# Redesigning a minibinder for a Bacteroidales thioesterase family protein

Target, a thioesterase family protein from Bacteroidales: MTNLKAFQDYYPEAFGHCFGCGAENPHGLHIKSYWNDDANDATIAFYTPQPYHTGGYPGYVYGGLIAAILDCHGNGTAAAAGYRFHGRAMGSLPALRYVTASLQLDYLKPTPMGMTLELHARILEVTARKVRMELWLTAAGVVTVKAQMVSVALPPSP

Starting binder: GKEYVLVPTKKQLKKAMKGMSPKNKKRFLAMQKEYEQTPEYKELRKKQRKINKRNRKNGYEVEDD

The predicted pose of the binder on its target:
């Protein structure tokens, strides 16, 4: 299957207003995640900071925004991993959605504002209900933040 | 020490794209090119030029682009 649509583009319209992933929330982050290797074990997304995303020191990205964009990319990655684990086409019903169970970040270096950021994930473990992954952010090839994440599947809707 | 990198050089952008699939390179470049046209990016570029001038004055090697 080609890598034409982002994982978040398959989300049901009912979730379209989510701040992190909803295509229909005009104030949302609108993270778009894709597979990034032939084995489909690594994913990538891109994000351009807005001027109001500065941290306490101008020219560097606010750490809370970094957590938010990595969280969005992580849950998108979890959805892709979960559909694959269950042998289901992306976006098939009933909807398979994930929420964050844990997200642990290590901020290694300041992240500069003046470039498109890369959000990376590598899937480490997938079970029927859980996806464990590592995440990292790069700015111009430099890793500035690393994270560990566990996402868990929401119960099926009635 | 050496002051801030706020915007990337062309060399740094090429390095950042090493290992990306062709589709992901296209996505990255499209977003970066769009960002480079914004007033916000241009202001950061001006700040970067001032930082580069200060770094050279203080004896640091600066990569121009």
């Amino acid at each position: 299957m080609t890598n034409l649509k982002a994982f978040q583009d398959y989300y049901p319209e009912a979730f379209g207003h989510c701040f992190g992933c909803g295509a229909e929330n005009p104030h949302g982050l609108h993270i778009k995640s894709y597979w990034n290797d032939d084995a489909n074990d690594a994913t990538i997304a891109f994000y351009t900071p807005q001027p109001y995303h500065t941290g306490g020191y101008p020219g560097y990205v606010y750490g809370g925004l970094i957590a938010a964009i990595l969280d969005c990319h992580g849950n998108g990655t979890a959805a892709a991993a979960g559909y694959r684990f269950h042998g289901r086409a992306m976006g098939s019903l009933p909807a398979l959605r994930y929420v964050t169970a844990s997200l642990q970040l290590d901020y290694l270096k300041p992240t500069p504002m003046g470039m498109t950021l890369e959000l990376h994930a590598r899937i480490l473990e997938v079970t029927a209900r859980k996806v464990r992954m590592e995440l990292w952010l790069t700015a111009a090839g430099v890793v500035t933040v690393k994270a560990q994440m566990v996402s868990v599947a929401l119960p099926p809707s009635p | 020490g050496k002051e801030y990198v706020l915007v990337p050089t062309k060399k740094q952008l090429k390095k950042a794209m090493k290992g990306m699939s062709p589709k992901n390179k296209k996505r990255f470049l499209a977003m970066q090119k769009e960002y480079e046209q914004t007033p916000e990016y241009k202001e950061l570029r001006k700040k970067q030029r001032k930082i580069n001038k200060r770094n050279r004055k203080n004896g640091y090697e600066v990569e121009d682009d």

All structures and binding outcomes here come from computation, and none from experiment.

## Pro8Ala + Met31His

The starting binder is the first template, the design to beat. Its Pro8 lies in a loop against the target's Met115, while Met31, in helix 2, touches the target's Phe46, Tyr47 and Thr116. What happens when both are replaced?

Prediction: The variant scores above the start and becomes the template. The binder shifts, and Ala8 takes over from Leu6 in forming a backbone hydrogen bond with target Gly114. Binder Tyr4 and Leu6 reach target Pro58, Leu13 reaches target Met115, and His31 keeps Phe46 and Thr116. Alanine has the backbone NH that proline lacks, which may help, though this pair cannot apportion the credit.

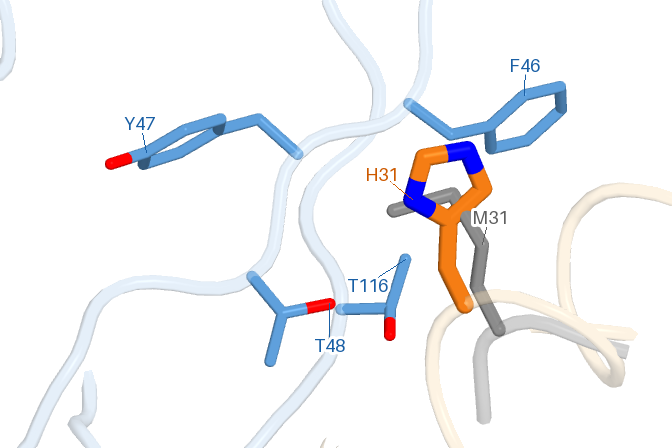
Met31His beside target Phe46, Tyr47, Thr48 and Thr116, with the old side chain gray, the new one orange and target residues blue. In every panel, a dashed line is a polar contact in that particular model; the discussion ignores those that don't recur across predictions.

## Ala8Pro

Binder Ala8 touches target Met115 and hydrogen-bonds to Gly114. With His31 in place, does it matter if proline returns?

Prediction: Proline ranks lower, so Ala8 stays. The Met115 contact survives, but the hydrogen bond goes, as do the contacts of binder Leu6 with target Pro58 and Tyr35 with target Pro51. Alanine itself therefore contributes, probably through its free NH or its less constrained backbone.

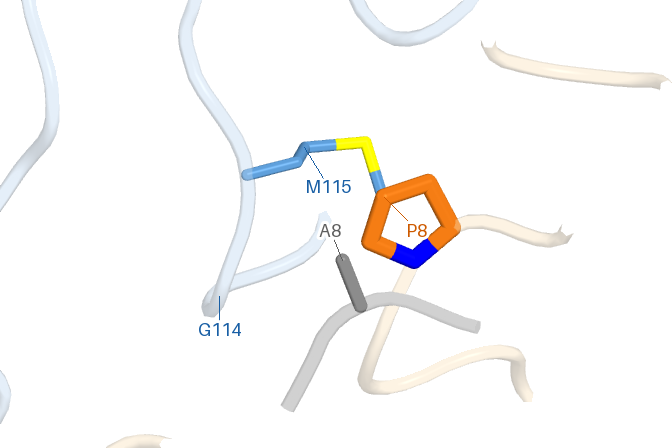
Ala8Pro beside target Gly114 and Met115.

## Asn24Arg + Tyr35Ser

On the binder's helix 2, Asn24 hydrogen-bonds to target Asn36 and touches Phe46. Tyr35 spreads across target Thr48, Gln50, Pro51 and Gly114. Can one side chain grow while the other shrinks?

Prediction: This pair scores far below the template, with no reliable placement on the target. Arginine may be too long to reproduce the hydrogen bond, and serine cannot cover the area of a ring. Either could be responsible.

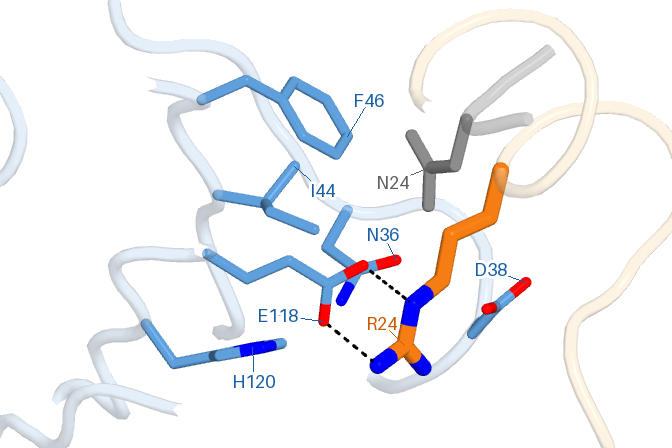
Asn24Arg with target Asn36, Asp38, Ile44 and Phe46.

## Tyr4Phe + Gln12His + Leu44Val

Binder Tyr4 rests along the target loop from Tyr57 to Tyr60. Gln12, in helix 1, meets target Ala140, and Leu44, in helix 3, meets target Pro51. How do these scattered replacements add up?

Prediction: The score is about level, and the template stands. Phe4 loses Tyr60, His12 adds target Met115, and Val44 still reaches Pro51, while a few contacts elsewhere lapse. These sites may be tolerant, or small effects may cancel.

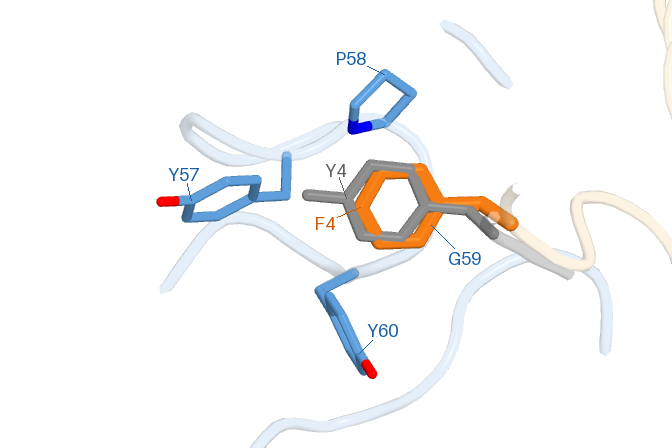
Tyr4Phe along target Tyr57, Pro58, Gly59 and Tyr60.

## Gln12Glu + Gln32Glu

Binder Gln12 touches target Ala140, and Gln32, in helix 2, hydrogen-bonds to both the backbone and the side chain of target Thr116. Will acids of nearly the same shape serve?

Prediction: The variant ranks much lower, and its binding geometry is uncertain. Glutamate lacks the side-chain donor of glutamine and is costly to bury. That makes position 32 a plausible culprit, although Glu12 cannot be excluded.

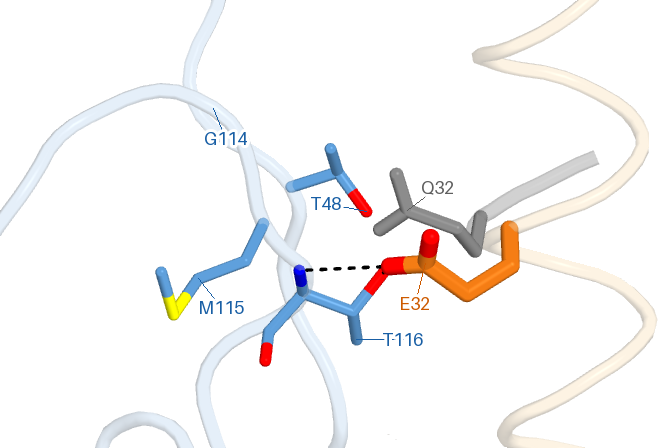
Gln32Glu near target Thr48, Gly114, Met115 and Thr116.

## Tyr35Thr

The ring of binder Tyr35 covers target Thr48, Gln50, Pro51 and Gly114. What does a small, branched residue do here?

Prediction: Threonine scores below tyrosine and is set aside. It reaches only Thr48, and binder Leu6 also comes away from target Pro58. This shallow patch appears to need a side chain broad enough to span it.

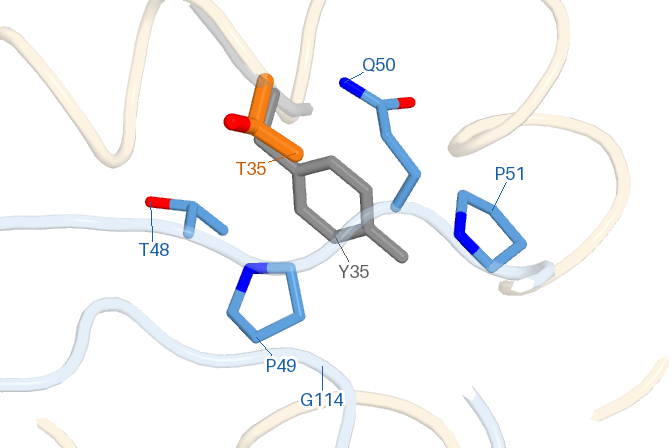
Tyr35Thr facing target Thr48, Gln50, Pro51 and Gly114.

## Gln32Asn

Binder Gln32 makes its hydrogen bonds with target Thr116. Asparagine offers the same amide on a side chain one carbon shorter. How much does length matter?

Prediction: The shorter residue ranks lower, leaving Gln32 in place. Asn32 only grazes Thr116, and the hydrogen bonds disappear. Evidently the amide needs the reach of glutamine to meet its partners.

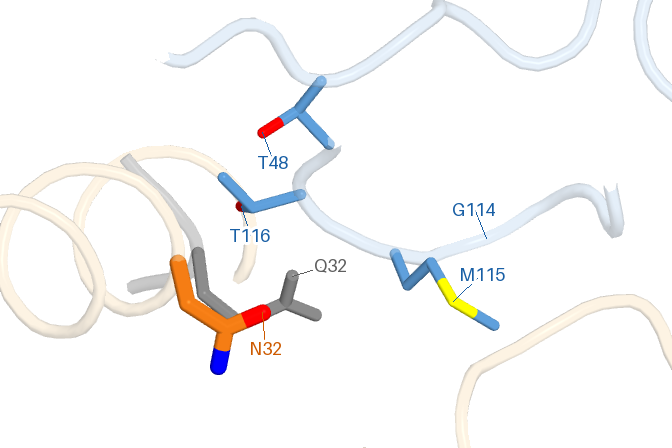
Gln32Asn near target Gly114, Met115 and Thr116.

## Leu6Phe + Arg27Tyr

In the binder's opening loop, Leu6 touches target Pro58. On helix 2, Arg27 lies against target Tyr34 and Phe46. What do aromatic rings bring to these sites?

Prediction: Together they score below the template. Phe6 adds target Gly59, while Tyr27 keeps Phe46 but trades Tyr34 for target Leu4. Binder Tyr35 loses target Pro51. Flexible arginine may fit against the target's rings better than tyrosine does, but Phe6 could equally be the cause.

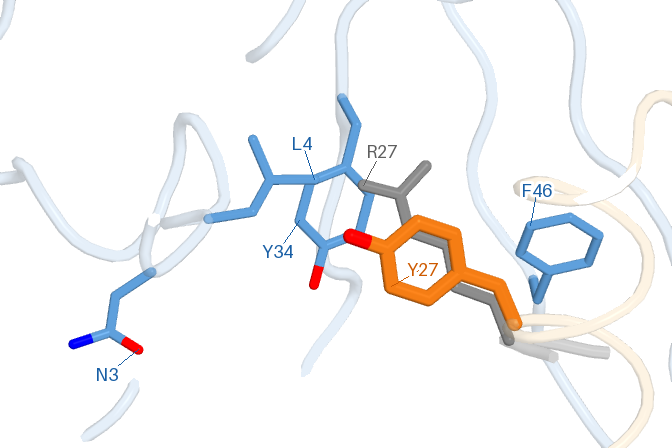
Arg27Tyr among target Asn3, Leu4, Tyr34 and Phe46.

## Ala8Pro + Gln12Arg + Leu13Tyr

Binder Ala8 and Leu13 both touch target Met115, Ala8 bonds to Gly114, and Gln12 meets Ala140. How does proline fare alongside larger residues in helix 1?

Prediction: The combination ranks far lower, and the model cannot settle on a bound arrangement. Proline is already unfavorable alone. The added bulk may compound that by crowding the area around Met115.

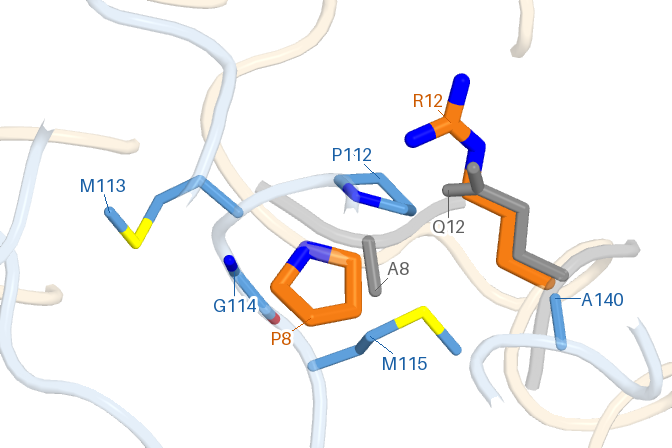
Ala8Pro and Gln12Arg laid onto the earlier design's pose, near target Gly114, Met115 and Ala140.

## Ala16Leu

Binder Ala16, in helix 1, faces the target's Ala140. What follows from putting more hydrophobic surface there?

Prediction: Leucine scores well below alanine, by a large margin, and yields no dependable complex. Where two methyl groups meet, the backbones sit close together, so a larger side chain probably pushes the helix away.

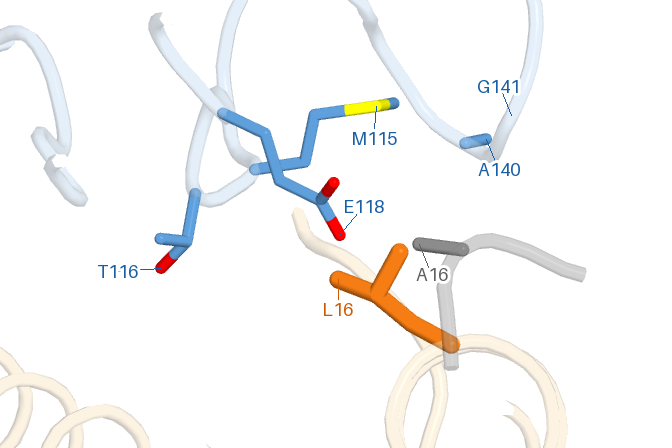
Ala16Leu near target Met115, Glu118, Ala140 and Gly141.

## Leu44Gln

Binder Leu44 touches only Pro51 on the target. What if this helix 3 residue turns polar?

Prediction: Glutamine ranks higher, and this variant becomes the template. Gln44 still touches Pro51 and nothing else changes, so the contacts do not explain the gain. Perhaps a polar tip suits a partly exposed site.

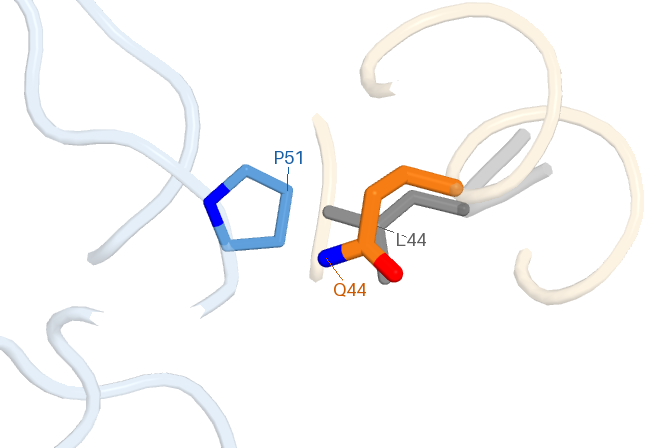
Leu44Gln beside target Pro51.

## Tyr4Val + Lys26Arg + Phe28Tyr

Binder Tyr4 touches target Tyr57, Pro58 and Gly59. In helix 2, Lys26 has no lasting partner, and Phe28 sits against target Phe46 and Thr116. Where does this combination land?

Prediction: It ranks about even with the template and is not kept. Val4 gives up Pro58, Arg26 remains unengaged, and Tyr28 adds a hydrogen bond to the Thr116 backbone. Any gain from that bond might be offset by the other replacements.

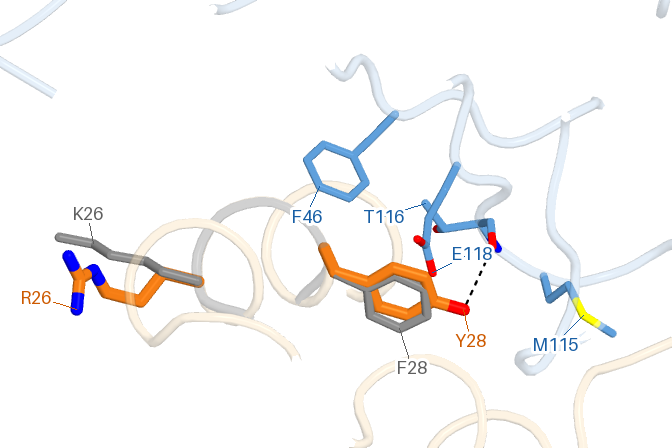
Phe28Tyr and Lys26Arg, shown with target Phe46, Met115, Thr116 and Glu118.

## Ala16Lys + Arg27Pro + Tyr35Phe

Binder Ala16 meets target Ala140, Arg27 meets target Tyr34 and Phe46, and Tyr35 covers the patch around target Pro51. What happens when all of them change?

Prediction: The variant scores far below the template, without a credible docked position. Lysine may crowd position 16, as leucine seems to, and proline tends to disrupt a helix. With those alongside it, Phe35 cannot be judged.

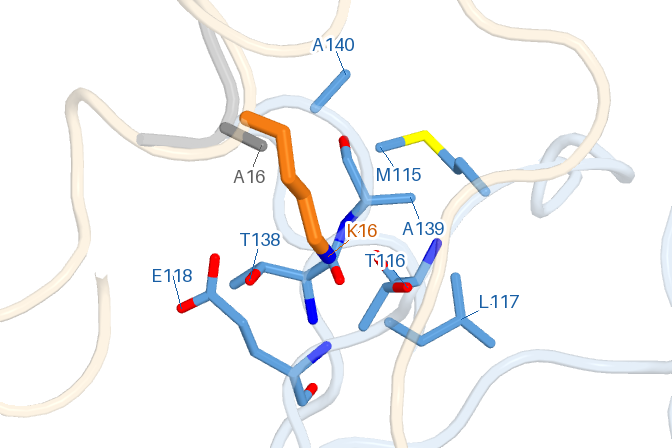
Ala16Lys laid onto the earlier design's pose, near target Thr116, Glu118 and Ala140.

## Phe28Tyr

Binder Phe28 rests on target Phe46 and Thr116. What is an added hydroxyl worth by itself?

Prediction: The ranking hardly moves, so the template is unchanged. Tyr28 keeps both contacts and again bonds to the Thr116 backbone, while binder Leu13 loses target Met115. The new bond may merely repay the cost of taking the hydroxyl out of water.

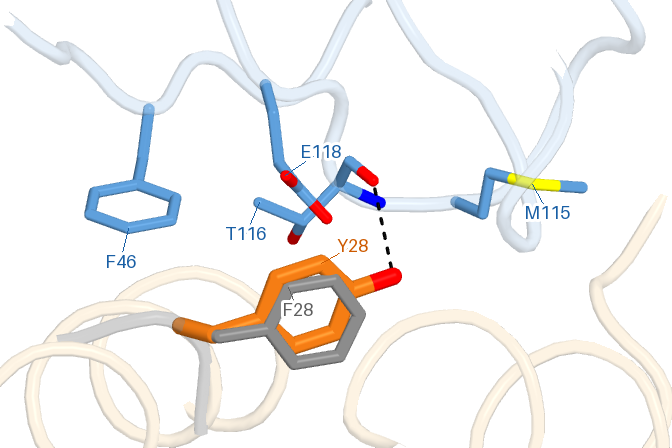
Phe28Tyr beside target Phe46, Met115, Thr116 and Glu118.

## Tyr4Val + Val5Pro + Phe28Tyr

Binder Tyr4 lies along target Tyr57 to Gly59, Val5 only brushes target Gly59 and Met113, and Phe28 meets target Phe46 and Thr116. How do the replacements at 4 and 28 behave with a proline at 5?

Prediction: This variant scores above the template and replaces it. Val4 touches Tyr57, Gly59 and Tyr60, Pro5 skims Gly59, and Tyr28 adds target Glu118 along with its bond to Thr116. Binder Ala8 loses its bond to target Gly114, so that bond is not indispensable.

Val4 and Tyr28 bring no gain in the earlier combination with Arg26, which points toward Pro5, perhaps as a stiffener of the loop. Pro5 is never tried alone, however, and may depend on its companions.

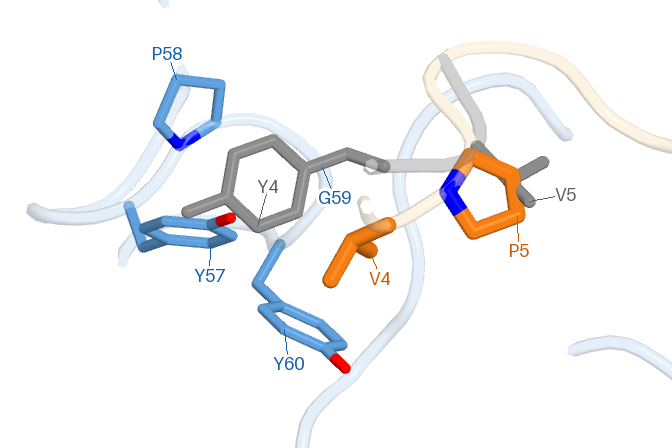
Tyr4Val and Val5Pro along target Tyr57, Pro58, Gly59 and Tyr60.

## Gln12Lys + Glu43Ala

In the new template, binder Gln12 touches target Met115 and Ala140, whereas Glu43, in helix 3, makes no consistent contact. Does a more positive binder fare differently?

Prediction: The two designs score about alike, and the template stays. Lys12 makes only glancing contact with Ala140, Ala43 remains free, and binder Gln32 loses a hydrogen bond to the target's Gly114 backbone. Neither new residue finds a charged partner, which may be why charge matters little.

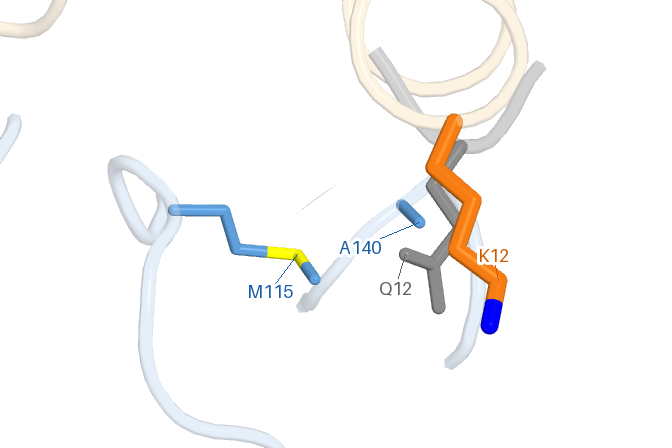
Gln12Lys near target Met115 and Ala140.

## Gln12Lys

Binder Gln12 again starts against target Met115 and Ala140. What does lysine do when Glu43 is left alone?

Prediction: It ranks neither clearly higher nor lower, and Gln12 is retained. Lys12 keeps Ala140 but not Met115, and the bond from binder Gln32 to target Gly114 again lapses. The earlier tie thus seems unlikely to hide large opposing effects.

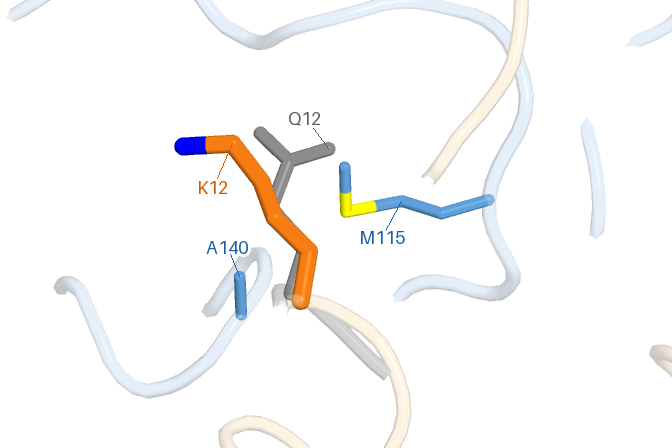
Gln12Lys, as a single replacement, near target Met115 and Ala140.

## Val7Thr + Gln12Phe + Gln44Met

Binder Val7 lightly contacts target Met113 and Gly114, Gln12 touches target Met115 and Ala140, and Gln44 meets target Pro51. What comes of a polar loop residue and two more hydrophobic helix residues?

Prediction: The variant ranks much lower and is dropped. Thr7 and Phe12 make only faint contacts, Met44 keeps Pro51, and binder Gln32 loses its bond to target Gly114. Since the Lys12 variants lose that bond harmlessly, the contacts leave so large a fall unexplained. Exposed hydrophobic groups may contribute, but no replacement can be singled out.

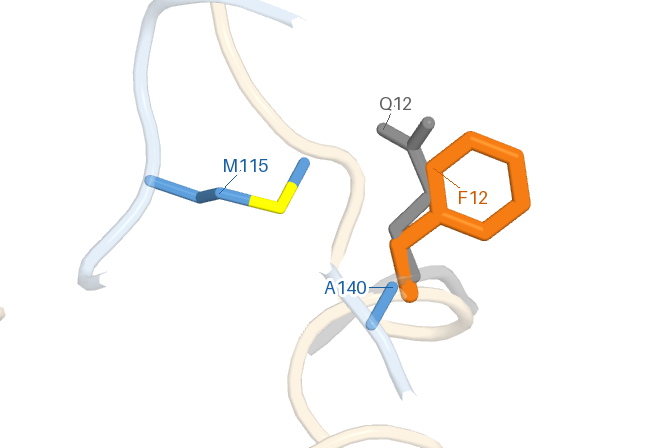
Gln12Phe near target Met115 and Ala140.

## The resulting design

The best design carries Tyr4Val + Val5Pro + Pro8Ala + Phe28Tyr + Met31His + Leu44Gln. It scores far above the starting binder, and its interface is predicted with confidence.

Final binder: GKEVPLVATKKQLKKAMKGMSPKNKKRYLAHQKEYEQTPEYKEQRKKQRKINKRNRKNGYEVEDD

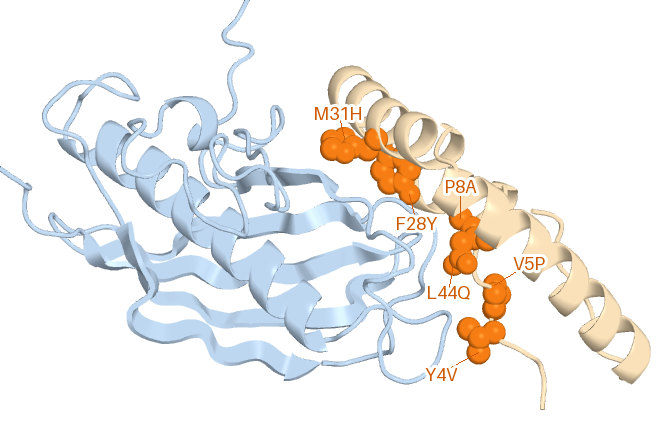
The whole final complex, with the target pale blue, the binder pale orange and side chains that differ from the start as orange spheres.

## What this target wants

The predictions favor a binder whose helix 2 lies across target Phe46 and Thr116. Position 32 calls for glutamine, long enough to hydrogen-bond with Thr116, and position 35 for a broad ring such as tyrosine over target Thr48, Gln50, Pro51 and Gly114. At 28, phenylalanine and tyrosine both serve. Asn24 bonds to target Asn36, and Arg27 and His31 rest on Phe46, though none of their contributions is isolated. The final model also has an untested salt bridge from binder Lys23 to target Asp37.

Around that core, the predictions favor a small residue at binder position 16, opposite target Ala140, alanine over proline at 8, and glutamine over leucine at 44. Position 12 accepts glutamine or lysine. Val4 and Pro5, together with Tyr28, suit the binder loop that runs beside target Tyr57 to Tyr60.

The clearest things to avoid are bulk at 16, proline at 8, and shorter side chains at 32 or 35. An acid at 32 and a proline within helix 2 are also suspect, although each appears only in combination with other replacements.